Shaping a nanobody interface against a DUF5675 protein

The target, a DUF5675 domain-containing protein from Gammaproteobacteria or possibly one domain of it, has the sequence: MRKVVLQRFESSDFGTLGHVFIDGKLFCLSMEPPERNNKTNQSCIPAGQYRCIWHRSPRYGWVYLVTGVPGRGHILIHPGNLGGDTFKGLKTHTKGCLLLGRRSGWLGKQRAVLISRPTVKKFYQAMGRKGFMLDIQGDLLCGN

The starting nanobody is: EVQLVESGGGLVQAGGSLRLSCVASGITIAGNVMAWYRQPPGNERDWVATILRRLTLYADSVKGRFTVSRDNAKNTLYLQMNSLEPEDTATYYCWDQDADIWGQGTLVTVSS

Structure prediction before any mutation:
């Protein structure tokens, strides 16, 4: 079973950026919502290890589901760019799901991951539609 | 010519420590994604540790015992291995992901 590490390196009201490694190899970047104590629809999920399964979402089609998240369901790995705090008037494409992109950047005035749909497609291909363990790590001490 | 050369391997008793070095020539490793992998006898190459600038990450089996670091002035990557176990016996390889170059490896044998 392949090991995926998501190492968070920046967190702000614009969301939480991470590096995604597959078997120690840097693969892409991630975007999640800001840390808000695992609050449903607001927060990134807790750091820890999660089993991910190939899953058919009615909304997104075939994607990966992150299982075993305390108090949360339907945490997916799917396309999107933004993870801003909607309670502060920022836009988001995620209520807790992991968004992937090739690089970071800006969409308007918001920090974003870019080239998400192709990056997510390549991630699904790399994982072979097989289950894997996701290890979310990171010191969330971030600058502006 | 671009090379990565590992050194510091050897025979050590369980509970002991070793420090591996990976000296780069022909490229500058500062800022690159660098990693250590190991290949136990008769097994596939396994990931050990990765460094990206100041961020470090480790395989679960070595976390808390191994430390990856980099000295940019010496163009050298290090792996400090403490509390070694017989299961750590392997050939250790350093890898520069940006250049996609591997070293030739250094053998570590941990005896019980």
């Amino acid at each position: 079973m392949r090991k995926v590490v998501l190492q968070r390196f920046e967190s702000s009201d614009f969301g939480t950026l991470g590096h995604v490694f597959i078997d120690g190899k840097l693969f892409c970047l991630s975007m999640e919502p800001p840390e808000r104590n695992n609050k449903t629809n607001q927060s990134c999920i807790p750091a820890g290890q999660y089993r991910c399964i190939w899953h058919r979402s009615p909304r997104y089609g075939w994607v990966y589901l992150v299982t075993g998240v305390p108090g949360r369901g339907h945490i997916l790995i799917h396309p999107g760019n933004l993870g801003g705090d909607t309670f502060k008037g920022l836009k988001t494409h995620t209520k807790g799901c992991l968004l992937l992109g090739r690089r970071s950047g800006w969409l308007g005035k918001q920090r974003a991951v870019l080239i998400s749909r192709p990056t997510v497609k390549k991630f699904y291909q790399a994982m072979g539609r097989k289950g894997f363990m996701l290890d979310i790590q990171g010191d969330l001490l971030c600058g502006n | 010519e671009v090379q990565l050369v590992e050194s510091g391997g050897g025979l050590v008793q369980a509970g002991g420590s070793l420090r591996l070095s990976c000296v780069a020539s022909g490229i500058t490793i500062a800022g690159n994604v660098m990693a250590w992998y190991r290949q136990p006898p008769g097994n596939e190459r396994d990931w050990v540790a990765t460094i990206l600038r100041r961020l470090t990450l480790y395989a679960d089996s070595v976390k808390g015992r191994f430390t990856v670091s980099r000295d940019n002035a010496k163009n050298t990557l290090y792996l400090q291995m403490n509390s070694l176990e017989p299961e750590d016996t392997a050939t250790y390889y350093c890898w520069d992901q940006d250049a996609d170059i591997w070293g030739q490896g250094t053998l570590v044998t941990v005896s019980s």

The site consists of target strands and a loop carrying D23 and G24. From the binder's framework, Y37 and W47 meet this loop, while D60 pairs with target K3. CDR2 covers target V5, H19 and F21, and CDR3 lies against K25 and L26. Numbering is sequential along each chain and follows no antibody scheme. Structures and binding changes are computed, not measured, and reflect a prediction model's assessment of each interface.

The first step mutates the binder's CDR2: T to W at position 50, L to H at 55, T to H at 56 and Y to S at 58. Predicted binding is greatly reduced. The original T50 rests on target F21 and hydrogen-bonds to the G24 backbone, but the variant has no reliable placement, so its contacts are unknown.

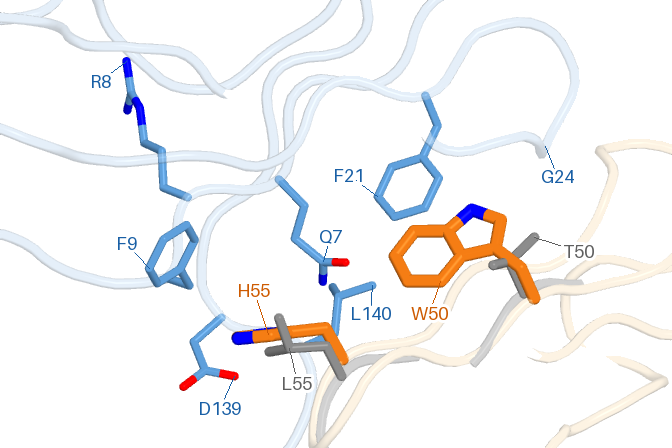
Binder T to W at 50 and L to H at 55 near target F9, F21 and G24, with old side chains gray, new ones orange and target residues blue. Each close-up shows one of several predicted models, with close polar atoms joined by dashes; the text follows the consensus of the predictions, so the two can differ.

Again from the starting sequence, T goes to Y at position 50, L to K at 52 and L to M at 57. Computed binding falls steeply, and the pose becomes uncertain. Together, the replaced residues cover target V5, H19 and F21, a largely nonpolar patch that may accommodate a charge poorly.

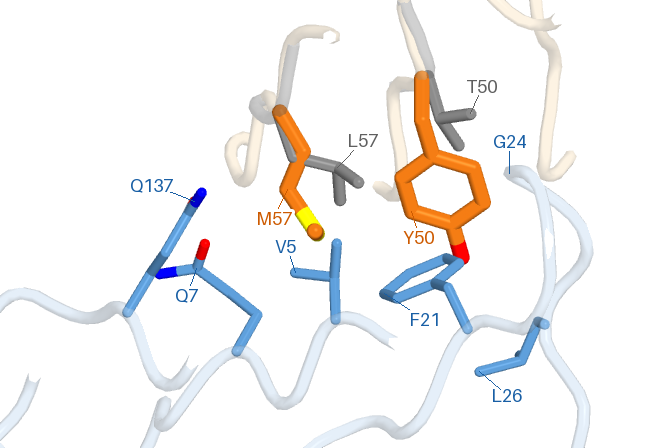
L to M at 57 and T to Y at 50, overlaid on the earlier pose near target V5 and F21.

Changing V to I at position 33, L to H at 52, Y to F at 58 and Q to I at 97 is strongly disfavored by the calculation. Binder V33 and Q97 both touch target L26, and Q97 hydrogen-bonds to its backbone. An isoleucine side chain cannot make such a bond, though no trustworthy structure confirms this cause.

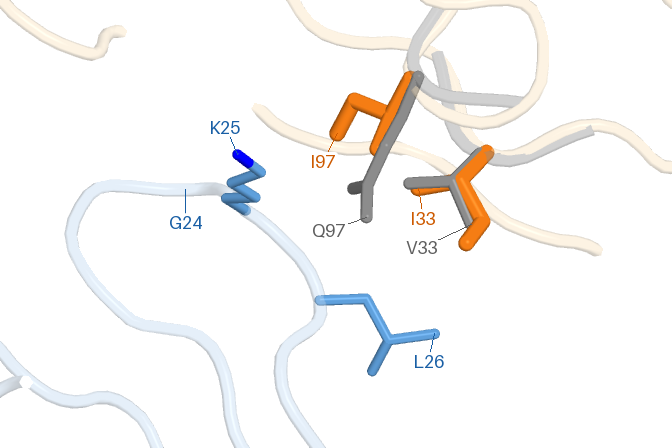
Q to I at 97 and V to I at 33, set on the earlier pose beside target K25 and L26.

With L to P at position 52, L to A at 55, L to I at 57 and Y to H at 58, the nanobody is predicted to bind far worse. The contacts of L52 with target H19 and of L57 with V5 and F21 have no dependable replacement. Proline restricts the backbone and might distort CDR2.

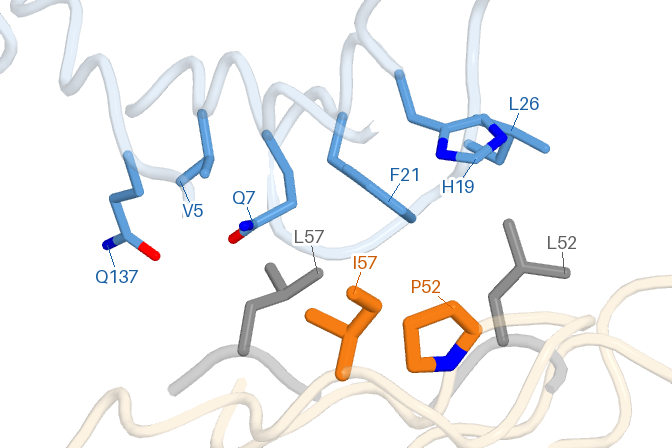
L to I at 57 and L to P at 52, superimposed on the earlier pose near target V5, H19 and F21.

The next step combines T to V at position 50, L to W at 55 and Y to R at 58. Computed binding drops sharply, with no clear docking arrangement. Valine removes a hydroxyl near target G24, and tryptophan adds bulk where leucine only grazes F9 and H19; either could matter.

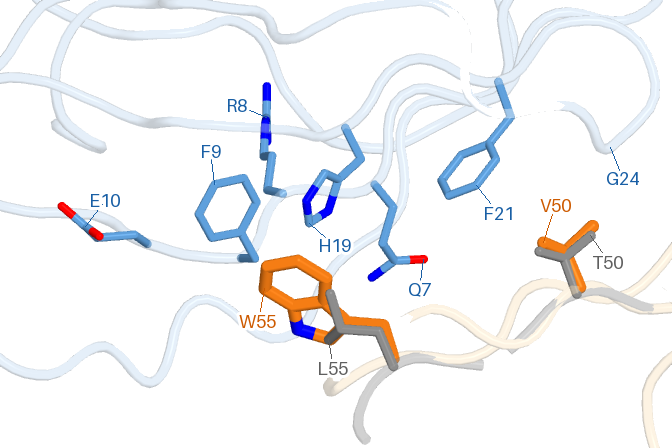
L to W at 55 and T to V at 50, placed on the earlier pose near target F9, H19 and G24.

Mutating I to L at position 29, A to S at 30, G to I at 31 and L to F at 52 greatly reduces predicted binding. Of the original residues, only L52 steadily touches the target, at H19. The uncertain pose leaves open whether this contact or the shape of CDR1 is responsible.

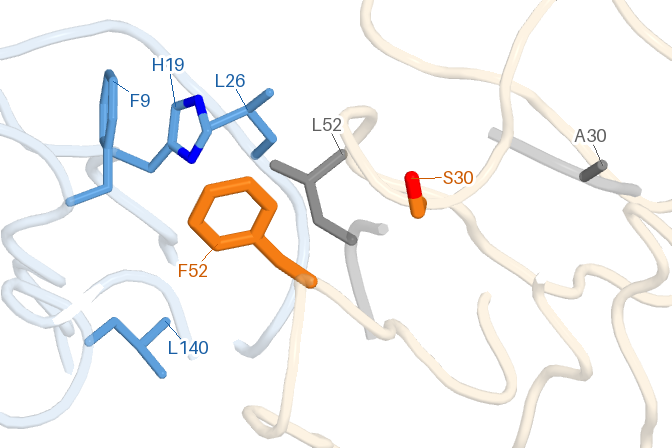
L to F at 52 and A to S at 30, with target F9, H19 and L26.

A variant with N to S at position 32, M to T at 34, Q to N at 97 and A to D at 99 is predicted to bind much worse. Among these positions, only 97 starts with steady contacts. The shorter asparagine may fail to reach the backbone of target L26, although the modelled complex is too uncertain to tell.

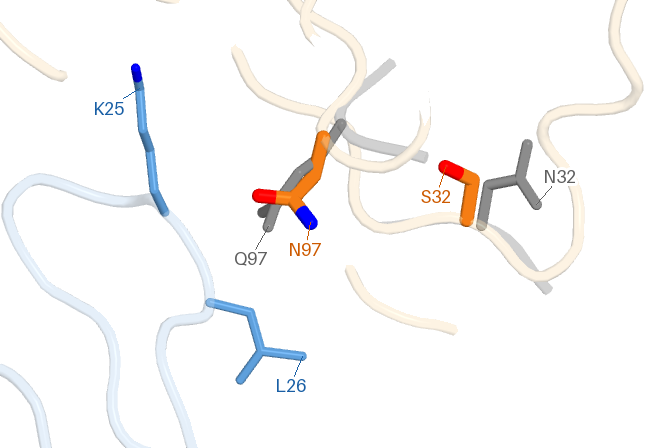
Q to N at 97 and N to S at 32, with target K25 and L26.

Next come T to E at position 50, L to W at 52 and Q to K at 97, which the calculation heavily disfavors. No convincing pose emerges. The neutral residues that bond to the target backbone at G24 and L26 both become charged, and the new lysine might also repel target K25.

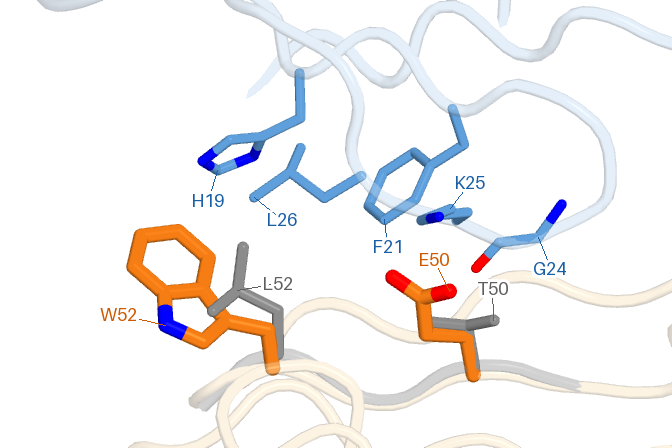
L to W at 52 and T to E at 50, overlaid on the earlier pose near target H19, F21 and G24.

When V goes to I at position 33, L to I at 57, W to Q at 95 and Q to R at 97, computed binding goes far down. Binder W95 and Q97 originally lie against target K25. Removing a ring and adding positive charge beside this lysine is plausibly costly, but the new contacts cannot be established.

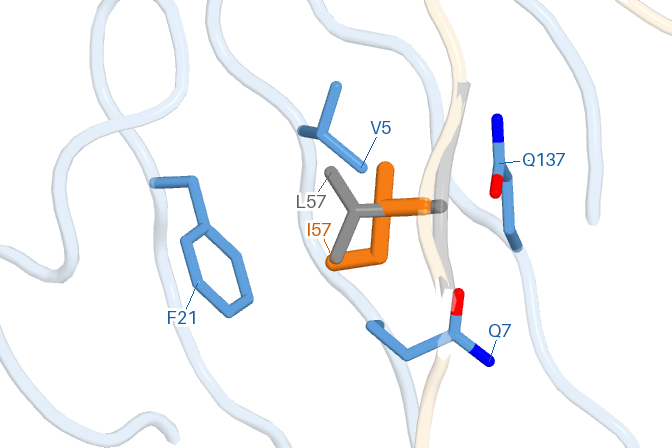
L to I at 57, set on the earlier pose beside target V5 and F21.

The combination of T to S at position 50, L to A at 52, L to F at 55 and Y to E at 58 sharply reduces predicted binding. The pose is unreliable, perhaps because serine and alanine offer less surface to target F21 and H19. The starting sequence remains the working design.

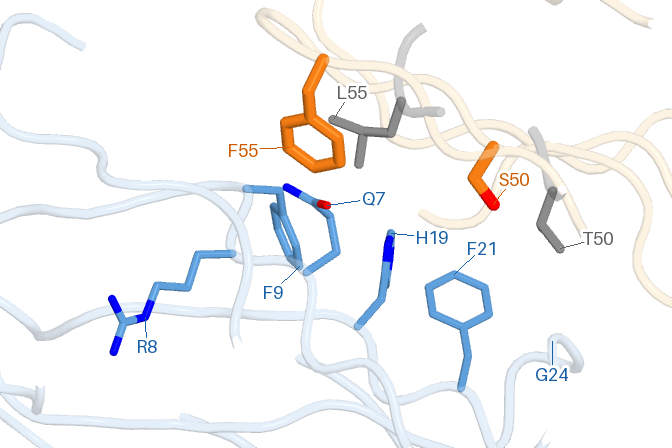
L to F at 55 and T to S at 50, with target F9, F21 and G24.

With N to D at position 32, L to Y at 52 and L to F at 55, predicted binding is greatly improved. Where L52 rests only on target H19, Y52 also reaches F21 and L26. F55 replaces a glancing contact with packing against target Q7, F9 and D139, and binder R54 gains a hydrogen bond to the F9 backbone. D32 makes no steady contact. The broad rings probably cover the strands better than leucine, although the mutations are not separated, and the previous step shows that F55 does not guarantee a gain. All three enter the working design.

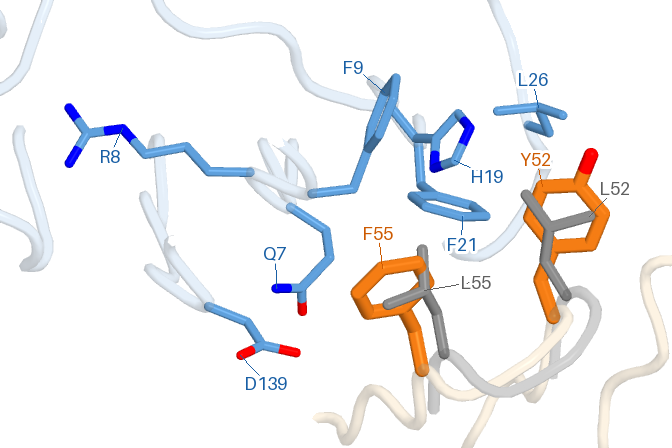
L to F at 55 and L to Y at 52, with target Q7, F9, H19 and F21.

On this background, A goes to S at position 30, M to V at 34, L to M at 57 and A to Q at 59. Computed binding goes up. M57 touches target V5 and F21 just as leucine does, and the other positions make no lasting contact, so these contacts do not explain the gain. All four mutations are carried forward.

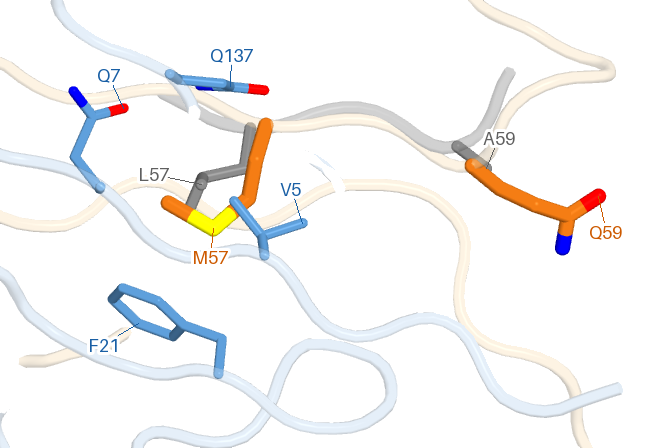
L to M at 57 and A to Q at 59, with target V5 and F21.

Reverting D to N at position 32, F to L at 55 and M to L at 57 is strongly disfavored by the calculation. L55 keeps target Q7 but trades F9 for F21, and binder R54 loses its bond to the F9 backbone. Packing of binder W47 on K3 and T50 on F21 also disappears. Position 57 keeps its partners and 32 still has none, which points tentatively to the ring at 55.

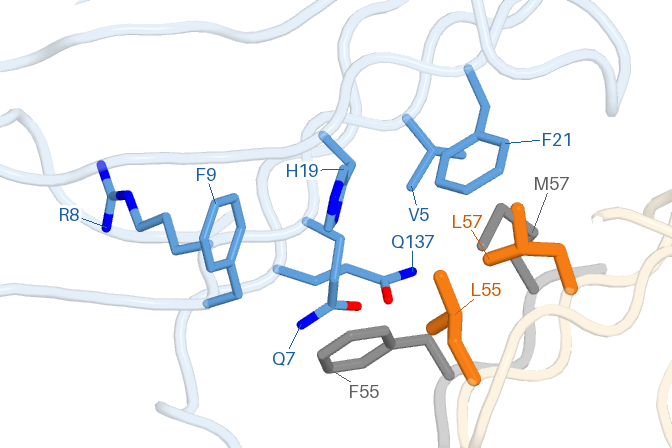
F to L at 55 and M to L at 57, with target V5, Q7, F9 and F21.

Changing the working design by V to G at position 33, T to G at 50 and T to Q at 56 greatly lowers predicted binding. The glycines remove side chains that meet target F21 and L26 and may loosen the binder's backbone, consistent with the lack of a settled pose.

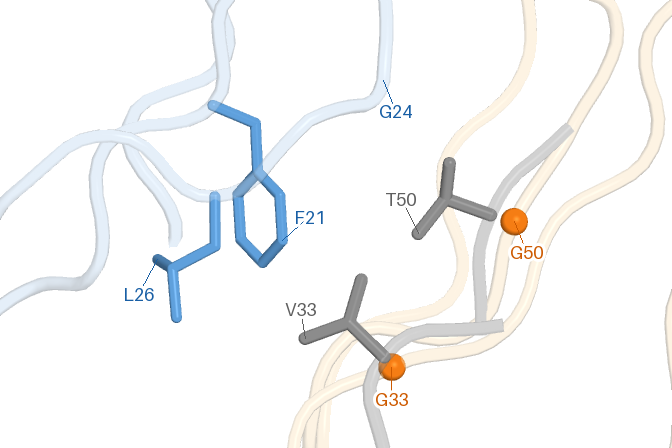
V to G at 33 and T to G at 50, placed on the earlier pose near target F21, G24 and L26.

With T to S at position 50, Y to K at 52, F to H at 55 and T to N at 56, the design is predicted to bind far worse. Its placement is doubtful. More polar side chains probably substitute poorly for the rings covering target Q7, F9, H19 and F21.

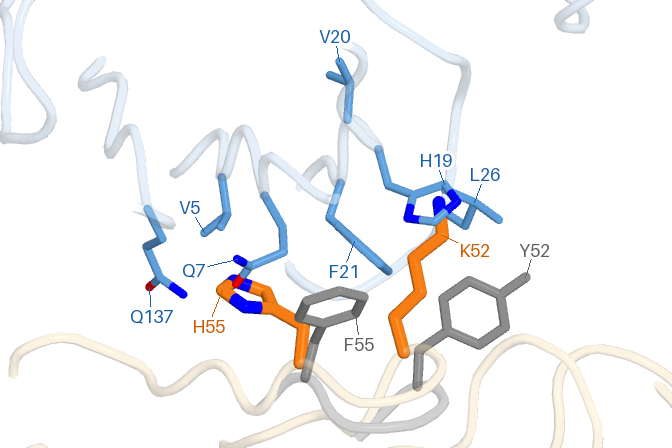
Y to K at 52 and F to H at 55, superimposed on the earlier pose near target Q7, H19 and F21.

Another step makes V to T at position 33, Y to F at 52 and Q to Y at 97. Computed binding falls steeply, leaving no dependable complex. Polarity is added beside target F21 and L26, the ring on H19 loses its hydroxyl, and the glutamine bonded to L26 is replaced; any of these could contribute.

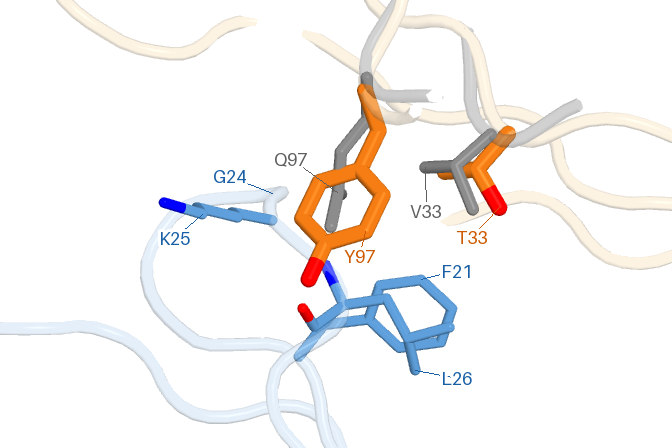
Q to Y at 97 and V to T at 33, overlaid on the earlier pose near target F21, K25 and L26.

After Y to F at position 52, R to K at 54, F to L at 55 and T to L at 56, predicted binding is much reduced. F52 still covers target H19 and F21 and adds L26, but K54 lacks the bond to F9, L55 again shifts from F9 to F21, and L56 makes no steady contact. Binder W47, T50 and Q97 lose packing on K3, F21 and K25 respectively, although Y37 gains K25. Losing hold of target F9 may explain both this result and the earlier reversion.

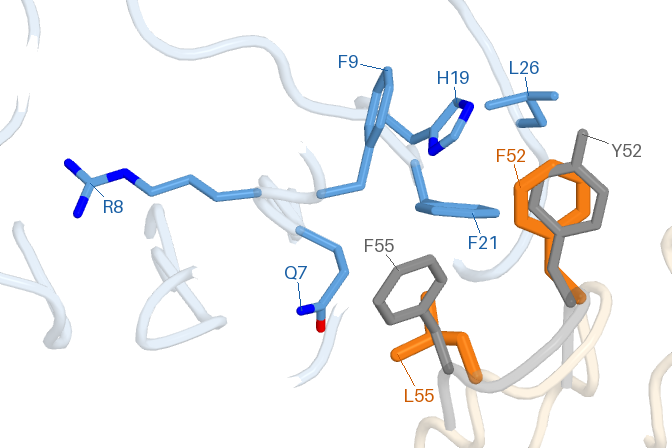
Y to F at 52 and F to L at 55, with target Q7, F9, H19 and F21.

Mutating T to W at position 50, Y to E at 52 and Q to D at 97 is heavily disfavored by the calculation. The nanobody moves to a different surface: W50 meets target L82, K91 and L107, E52 meets H93, and D97 touches L114 while hydrogen-bonding to N81 and the I115 backbone. These contacts apparently do not compensate for those left behind.

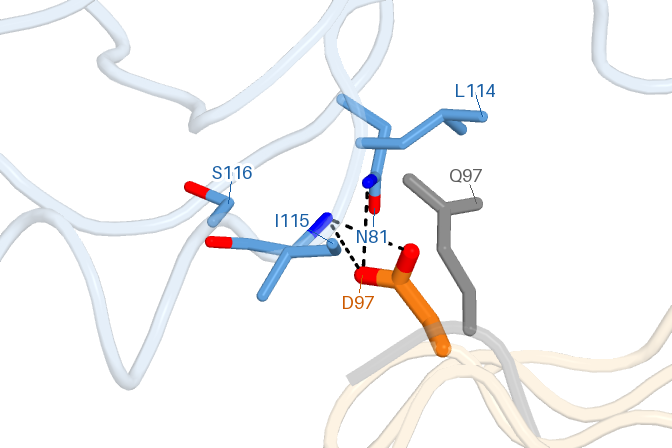
Q to D at 97 near target N81, L114 and I115, with the old binder laid onto the new pose.

The best design overall carries S30, D32, V34, Y52, F55, M57 and Q59. It is predicted to bind far better than the start, with a confidently modelled interface, and its sequence is: EVQLVESGGGLVQAGGSLRLSCVASGITISGDVVAWYRQPPGNERDWVATIYRRFTMYQDSVKGRFTVSRDNAKNTLYLQMNSLEPEDTATYYCWDQDADIWGQGTLVTVSS

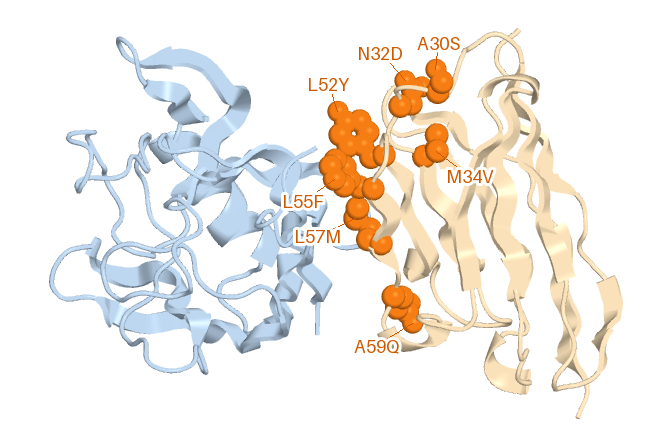
The whole final complex, with the target pale blue, the binder pale orange and side chains that differ from the start as orange spheres.

The predictions favor a binder that covers this target's strands with aromatic and nonpolar side chains while hydrogen-bonding to its backbone. Tyrosine suits binder position 52, over H19 and F21, and phenylalanine suits 55, over Q7 and F9. Binder V33, T50 and M57 add packing around F21, with W47 on the loop and W95 on K25. Binder Y37, T50, R54 and Q97 bond to the target backbone at D23, G24, F9 and L26 respectively, while framework D60 and K63 form salt bridges with target K3 and D135.

The calculation disfavors every tested combination that replaces binder V33, T50 or Q97, puts a charge at 52, or returns F55 to leucine. Since mutations always come in groups, these are cautions about combinations: F55 and M57 each appear in a strongly disfavored variant as well as in the best design, and seem to be favored only when the surrounding packing and backbone bonds are preserved.